Target, a YgiT-type zinc finger protein from Chloroflexota: MICIVCREAYTTQSLTSIQFERDEFRAMVKKIPAQVCPACGESYLEEGIAEELLKRVQDIMAEGEMDVVLEYR

Starting binder, a nanobody numbered sequentially along its chain: QVQLQESGGGLVQAGGSLRLSCAASGNISNILYMGWYRQAPGKERELVAGIYTSGRTRYADSVKGRFTISRDNAKNTVYLQMNSLKPEDTAVYYCAVIRLLFVNSMRLRTYWGQGTQVTVSS

Predicted structure:
């Protein structure tokens, strides 16, 4: 798609990471499918993927873990 | 840059009901989740109920069947209907919102309200 923010380039399919912090809990989820603008670096994540990531992270936090790194798959 | 305005707390007798509201304003783009958390004196803040943009919900075991979360997407407002209240439900109740941010890298950021006191007398 053409980048909505800069309108200078088409986005490309890539992998990205997302970080979540709350109090002492920290999580990093790697290798998330995303569209990335090569010109300005803006990233676009599908809403369904973002919700599933958030749910997974909230489940892990509820189990009492403090620092986690995981891959999307 | 997100303002959360909570209302509906107060004092109620055991067995009674309260309805909490929280309206989100300001930069409300990309809200994925709205929820209620509570903290009693000397205890850690704990989940009460949450709702995702899709309508999927989550509840603490201690409130299932008694509390109901709902959302008005047009108003960016979340509600917590609290029925069959017990003294153990006494706490400060906090509204929370989680946004997806895109600045430099993707982050999930939690925004907190100021809290509203709920007191359940026996």

The site spans a helical face of the target, from Glu47 to Ala62, and its neighbouring strands, Thr16 to Arg22 and Glu42 to Tyr44. The binder's CDR1 and CDR2 loops meet the helix, while CDR3 reaches across to the strands. Every structure and effect described here is computed, not measured. Each variant is compared with the incumbent, the best design up to that point.

## Position 102

Q: Is leucine in place of the binder's Phe102 predicted to raise affinity?

A: No, it is essentially unchanged. In CDR3, the phenylalanine rests against target Ser43, whereas leucine only grazes Glu42 and Ser43. The ring's contact seems to contribute little.

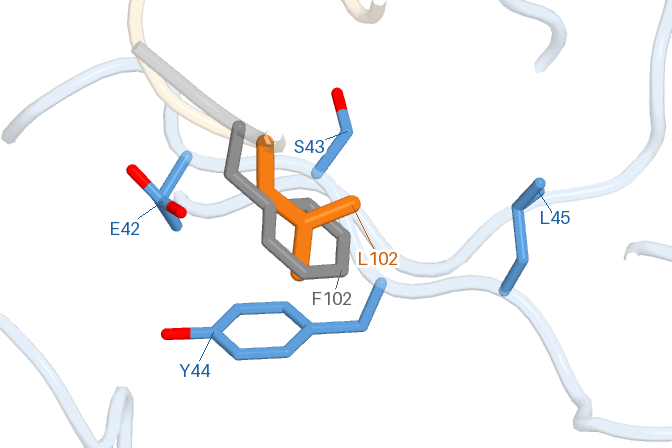
Leucine in place of Phe102 near target Glu42 and Ser43, with the old side chain gray, the new one orange and target residues blue. Each close-up shows one of several predicted models, with close polar atoms joined by dashes; the description keeps to bonds found in a majority of the models.

## Position 53

Q: Where does arginine in place of the binder's Thr53 belong: stronger, weaker or unchanged?

A: Predicted binding is unchanged. This CDR2 threonine hardly reaches the target, while arginine forms a salt bridge with target Glu47. Desolvating both charges may cancel the benefit.

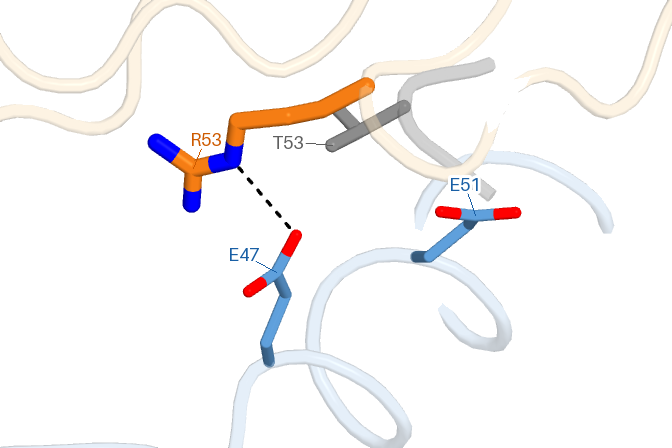
Arginine in place of Thr53, with target Glu47 and Glu51.

## Position 106

Q: Would asparagine in place of the binder's Met106 make it bind less well?

A: No, it is predicted to bind better, and becomes the incumbent. In CDR3, methionine lies against target Thr16, Ile18, Ser43 and Leu45. Asparagine keeps the Ile18 contact and a backbone hydrogen bond with Gln19, and adds hydrogen bonds to Thr16, Ser43 and the Ser17 backbone. A shorter side chain may suit this partly polar spot.

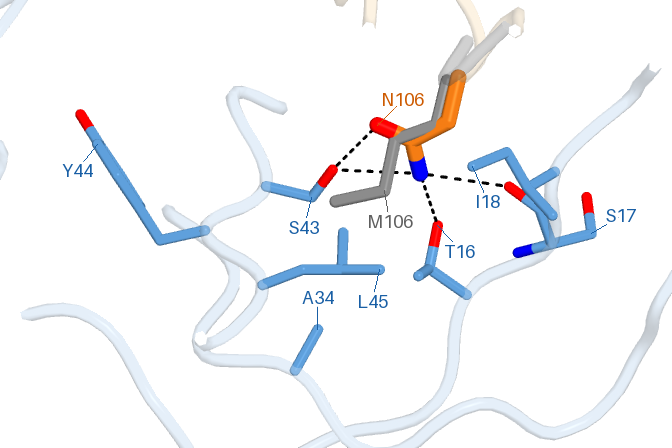
Asparagine in place of Met106, with target Thr16, Ser17, Ile18 and Ser43.

## Positions 53 and 108

Q: Say the binder gets lysine in place of Thr53 and phenylalanine in place of Leu108. Gain, loss or no real change?

A: A predicted gain, and both swaps are kept. Lysine adds a salt bridge with target Glu47. In CDR3, phenylalanine retains leucine's contacts with target Ile18, Phe20 and Leu54 and also reaches Leu53, plausibly filling this hydrophobic pocket better. Neither swap is tested alone, so neither can take the credit.

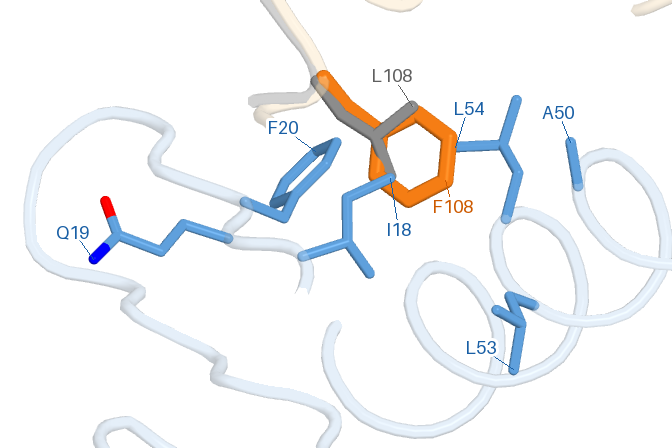
Phenylalanine in place of Leu108, with target Ile18, Phe20, Leu53 and Leu54.

## Position 54

Q: What does aspartate in place of the binder's Ser54 do to binding?

A: Predicted binding weakens. The CDR2 serine hydrogen-bonds to target Glu51 through both backbone and side chain. Aspartate keeps only the backbone bond and puts a negative charge beside that glutamate, which probably outweighs its new salt bridge with target Lys55.

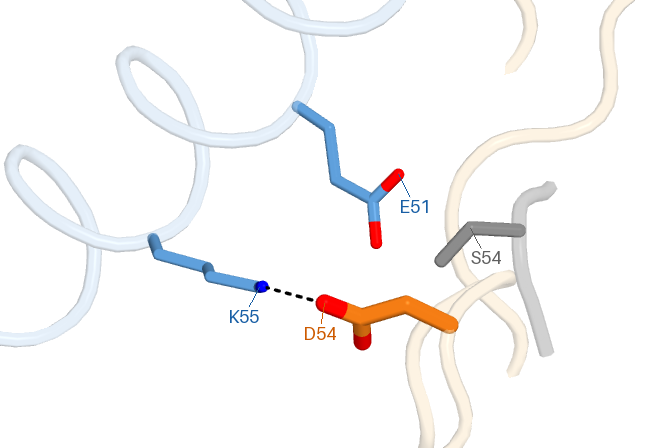
Aspartate in place of Ser54, with target Glu51 and Lys55.

## Position 52

Q: Does lysine in place of the binder's Tyr52 improve affinity?

A: No, predicted affinity falls sharply. This CDR2 tyrosine lies across Glu51, Leu54, Lys55 and Gln58 of the target helix and hydrogen-bonds to Gln58. With lysine, no reliable complex emerges, suggesting that a flexible, charged chain cannot replace the ring.

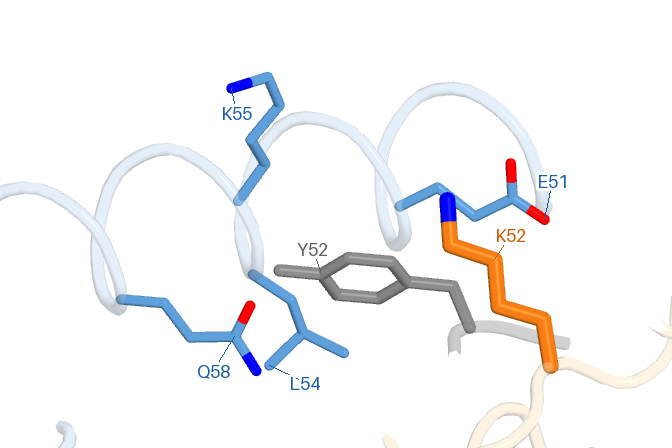
Lysine in place of Tyr52, with target Glu51, Leu54, Lys55 and Gln58.

## Position 106

Q: Stronger, weaker or unchanged: which describes proline in place of the binder's Asn106?

A: Stronger in the prediction, so proline joins the incumbent. It gives up asparagine's hydrogen bonds to target Thr16, Ser17 and Ser43, yet sits against Ile18 and Ser43 and keeps the backbone bond with Gln19. The contacts do not explain the gain; proline may stiffen CDR3 in a suitable shape.

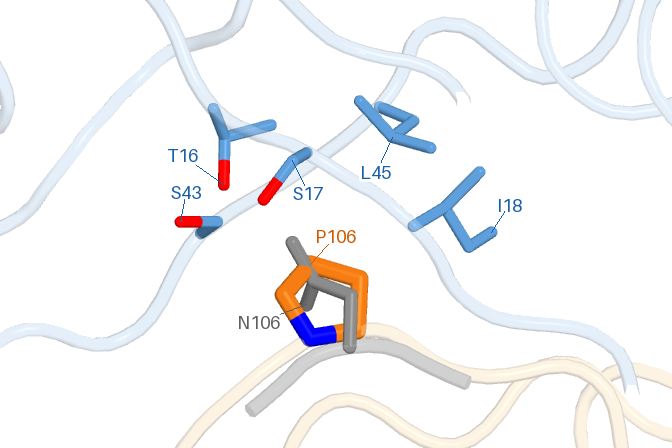
Proline in place of Asn106, with target Thr16, Ser17, Ile18 and Ser43.

## Position 110

Q: Would aspartate in place of the binder's Thr110 leave it weaker than the incumbent?

A: No, it is expected to bind about as well, and threonine stays. A hydrogen bond from CDR3 to target Arg22 becomes a salt bridge. Either polar partner apparently serves.

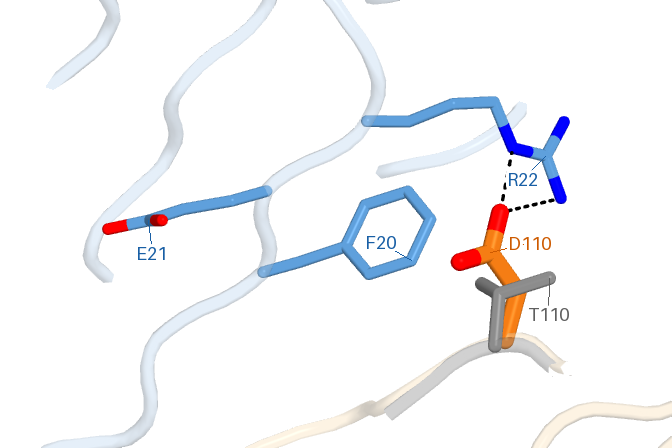
Aspartate in place of Thr110, with target Arg22.

## Position 52

Q: Suppose we put aspartate in place of the binder's Tyr52. Gain, loss or neither?

A: A large predicted loss. The variant has no dependable bound arrangement. Aspartate is probably too short to cover the helix as tyrosine does, and its charge may repel target Glu51.

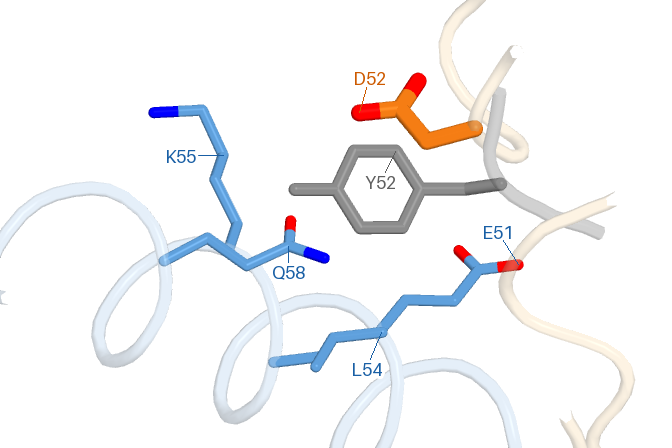
Aspartate in place of Tyr52, with target Glu51, Leu54, Lys55 and Gln58.

## Position 52

Q: What consequence does glycine in place of the binder's Tyr52 have?

A: Predicted binding becomes far weaker, and how the binder would sit is uncertain. Glycine removes the side chain without adding charge, which suggests that losing tyrosine's grip on the helix is damaging in itself.

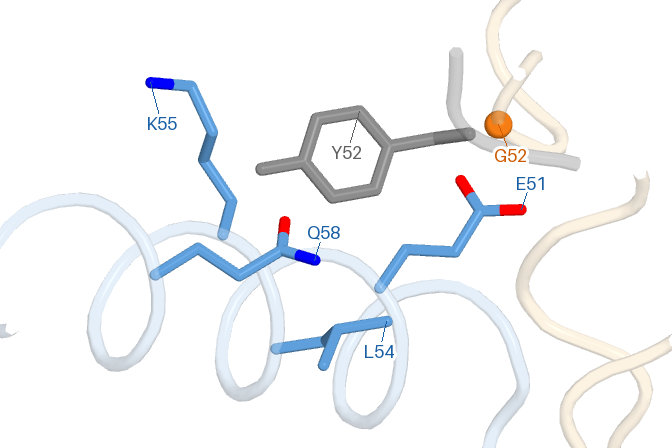
Glycine in place of Tyr52, with target Glu51, Leu54, Lys55 and Gln58.

## Positions 56 and 102

Q: Does the binder gain affinity from serine in place of Arg56 together with methionine in place of Phe102?

A: No, predicted affinity holds level, and neither swap is kept. In CDR2, serine replaces a like-charge encounter with target Lys55 by a hydrogen bond. Methionine keeps the ring's contact with target Tyr44 but loses Glu42. The effects may be small, or may cancel.

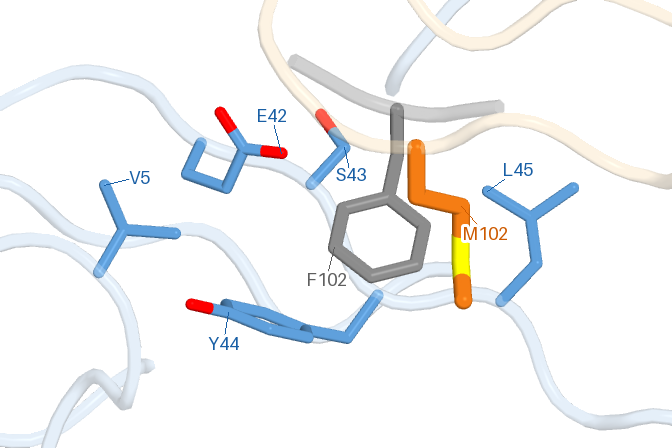
Methionine in place of Phe102, with target Glu42 and Tyr44.

## Positions 33 and 106

Q: Is the binder stronger, weaker or unchanged with phenylalanine in place of Tyr33 and isoleucine in place of Pro106?

A: Far weaker, by prediction. In CDR1, phenylalanine still touches target Leu54 but loses Gln58. Isoleucine adds a contact with target Leu45 but loses the backbone bond with Gln19. Either swap, or both, could be responsible.

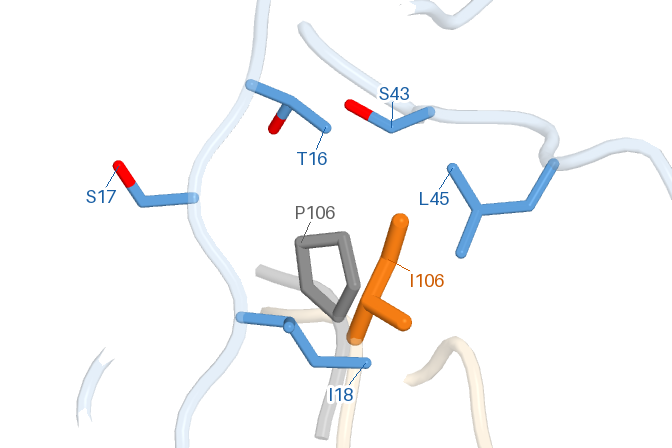
Isoleucine in place of Pro106, with target Ile18, Ser43 and Leu45.

## Positions 106 and 107

Q: Would the binder do less well with glutamate in place of Pro106 and tryptophan in place of Arg107?

A: Yes, it is predicted to bind less well. Glutamate holds no lasting contact. Where arginine touched target Gln19, tryptophan settles among Thr16, Ile18, Ile32, Ser43, Leu45 and Leu53. CDR3 appears to rearrange, with binder positions 106 and 108 both losing their backbone bonds to Gln19, a cost that the extra hydrophobic contact seemingly cannot repay.

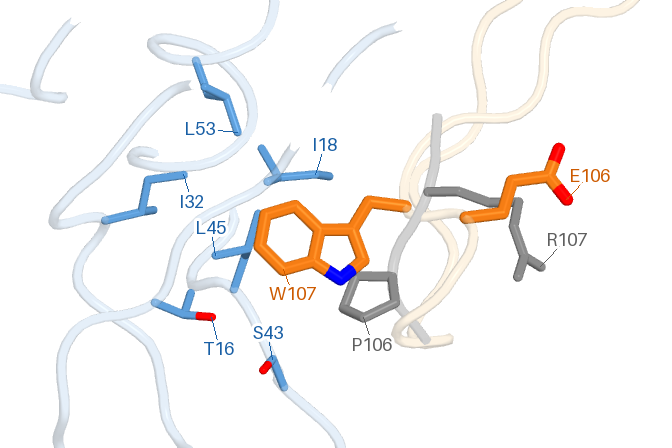
Tryptophan in place of Arg107 and glutamate in place of Pro106, with the old binder laid onto the new pose near target Ile18, Ile32 and Leu45.

## Position 102

Q: Say we put methionine in place of the binder's Phe102, this time alone. Gain, loss or neither?

A: No real change is predicted, and phenylalanine stays. Methionine again keeps target Tyr44 and loses Glu42. Together with the leucine variant, this suggests that several hydrophobic side chains will do.

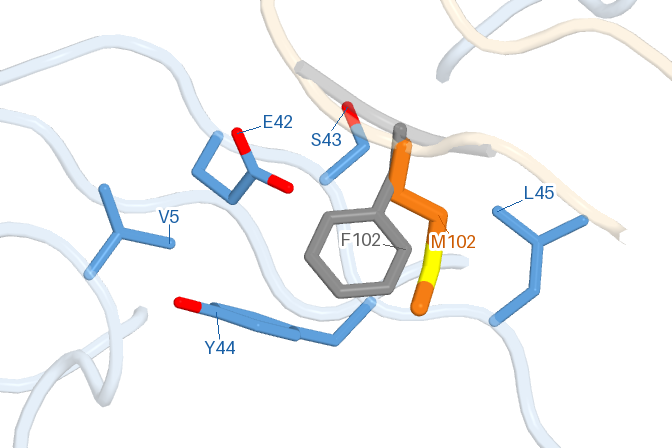
Methionine in place of Phe102, with target Glu42, Ser43 and Tyr44.

## Position 52

Q: How does asparagine in place of the binder's Tyr52 affect binding?

A: Predicted binding weakens greatly, with no trustworthy placement on the target. Asparagine can form hydrogen bonds, but presumably lacks the reach and flat surface to span target Glu51 to Gln58.

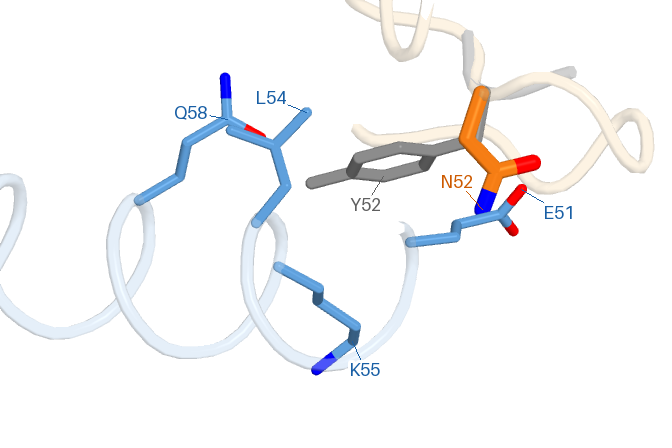
Asparagine in place of Tyr52, with the variant laid onto the earlier design's pose beside target Glu51, Leu54, Lys55 and Gln58.

## Position 108

Q: Is tryptophan in place of the binder's Phe108 an affinity-raising swap?

A: No, it lowers predicted affinity. Tryptophan keeps the pocket contacts and adds target Gln19 and Val57, but binder Pro106 loses its backbone bond with Gln19. The larger ring may overfill the pocket and nudge the loop away.

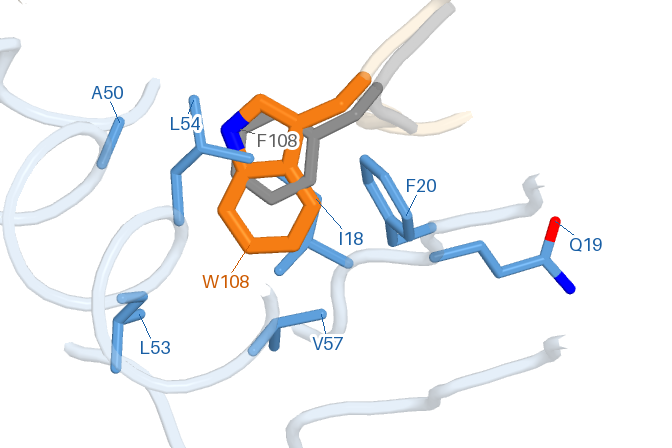
Tryptophan in place of Phe108, with target Ile18, Phe20, Leu53, Leu54 and Val57.

## Position 52

Q: How would you class leucine in place of the binder's Tyr52: stronger, weaker or unchanged?

A: Much weaker in the prediction. Leucine touches only target Glu51, giving up Leu54, Lys55 and Gln58, and CDR3 loses hydrogen bonds to target Gln19 and Arg22. Hydrophobicity alone seems insufficient here.

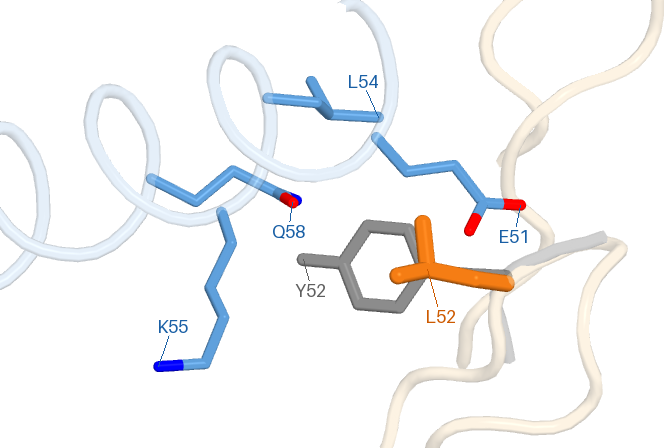
Leucine in place of Tyr52, with target Glu51, Leu54, Lys55 and Gln58.

## Position 56

Q: Would glutamate in place of the binder's Arg56 weaken its hold?

A: No, predicted binding is about the same, and arginine stays. Glutamate forms a salt bridge with target Lys55 but sits near the like charge of Glu51, apparently trading one repulsion for another.

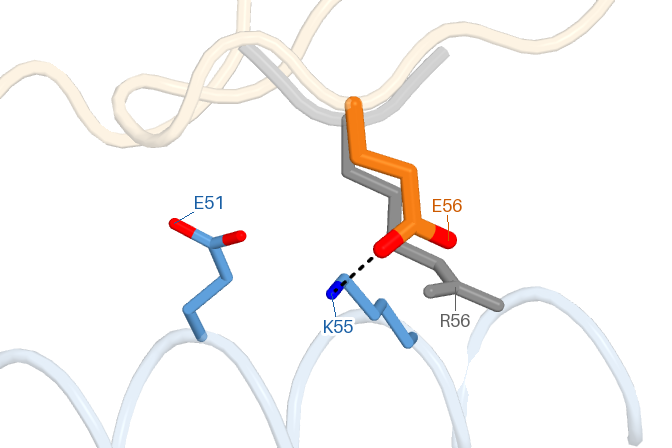
Glutamate in place of Arg56, with target Glu51 and Lys55.

## Position 100

Q: Suppose we put aspartate in place of the binder's Leu100. Gain, loss or neither?

A: A predicted loss. The CDR3 leucine nestles against target Ile18 and Leu45, while aspartate merely brushes Ala50, and binder Pro106 loses its hold on target Ile18 and Gln19. A charge probably suits this hydrophobic patch poorly.

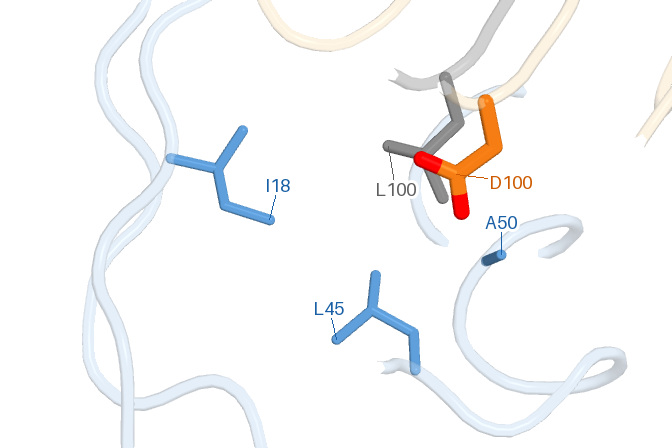
Aspartate in place of Leu100, with target Ile18, Leu45 and Ala50.

## The overall best

The last incumbent carries lysine in place of Thr53, proline in place of Met106 and phenylalanine in place of Leu108. It is predicted to bind far better than the starting design, with a confidently modelled interface.

Its sequence: QVQLQESGGGLVQAGGSLRLSCAASGNISNILYMGWYRQAPGKERELVAGIYKSGRTRYADSVKGRFTISRDNAKNTVYLQMNSLKPEDTAVYYCAVIRLLFVNSPRFRTYWGQGTQVTVSS

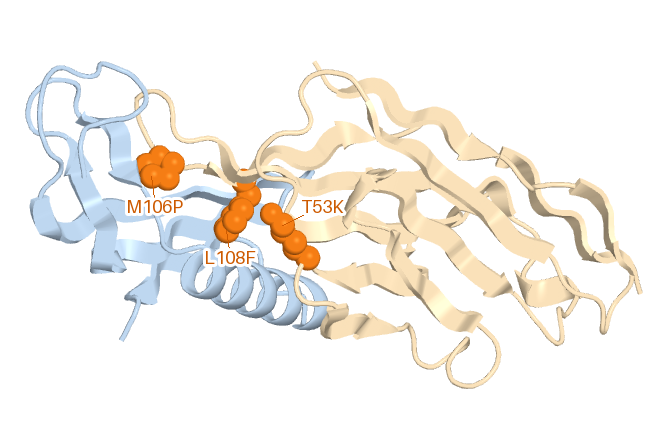
The whole final complex, with the target pale blue, the binder pale orange and the side chains that differ from the start as orange spheres.

## What this target wants

On the target helix, the predictions favor tyrosine at binder position 52, covering Glu51 to Gln58; every replacement tried fares far worse. At binder position 54, they prefer serine to an acid beside target Glu51.

In the binder's CDR3, they favor hydrophobic leucine at 100, compact proline at 106 and phenylalanine over tryptophan at 108, all gathered around target Ile18. Variants that lose backbone pairing with target Gln19 consistently do worse, even when bulkier side chains add contacts.

Binder positions 56, 102 and 110 tolerate the swaps tried. Lysine at 53 is retained, but no added salt bridge improves predicted binding on its own, so the predictions favor a close fit and intact backbone bonds over extra charge pairs.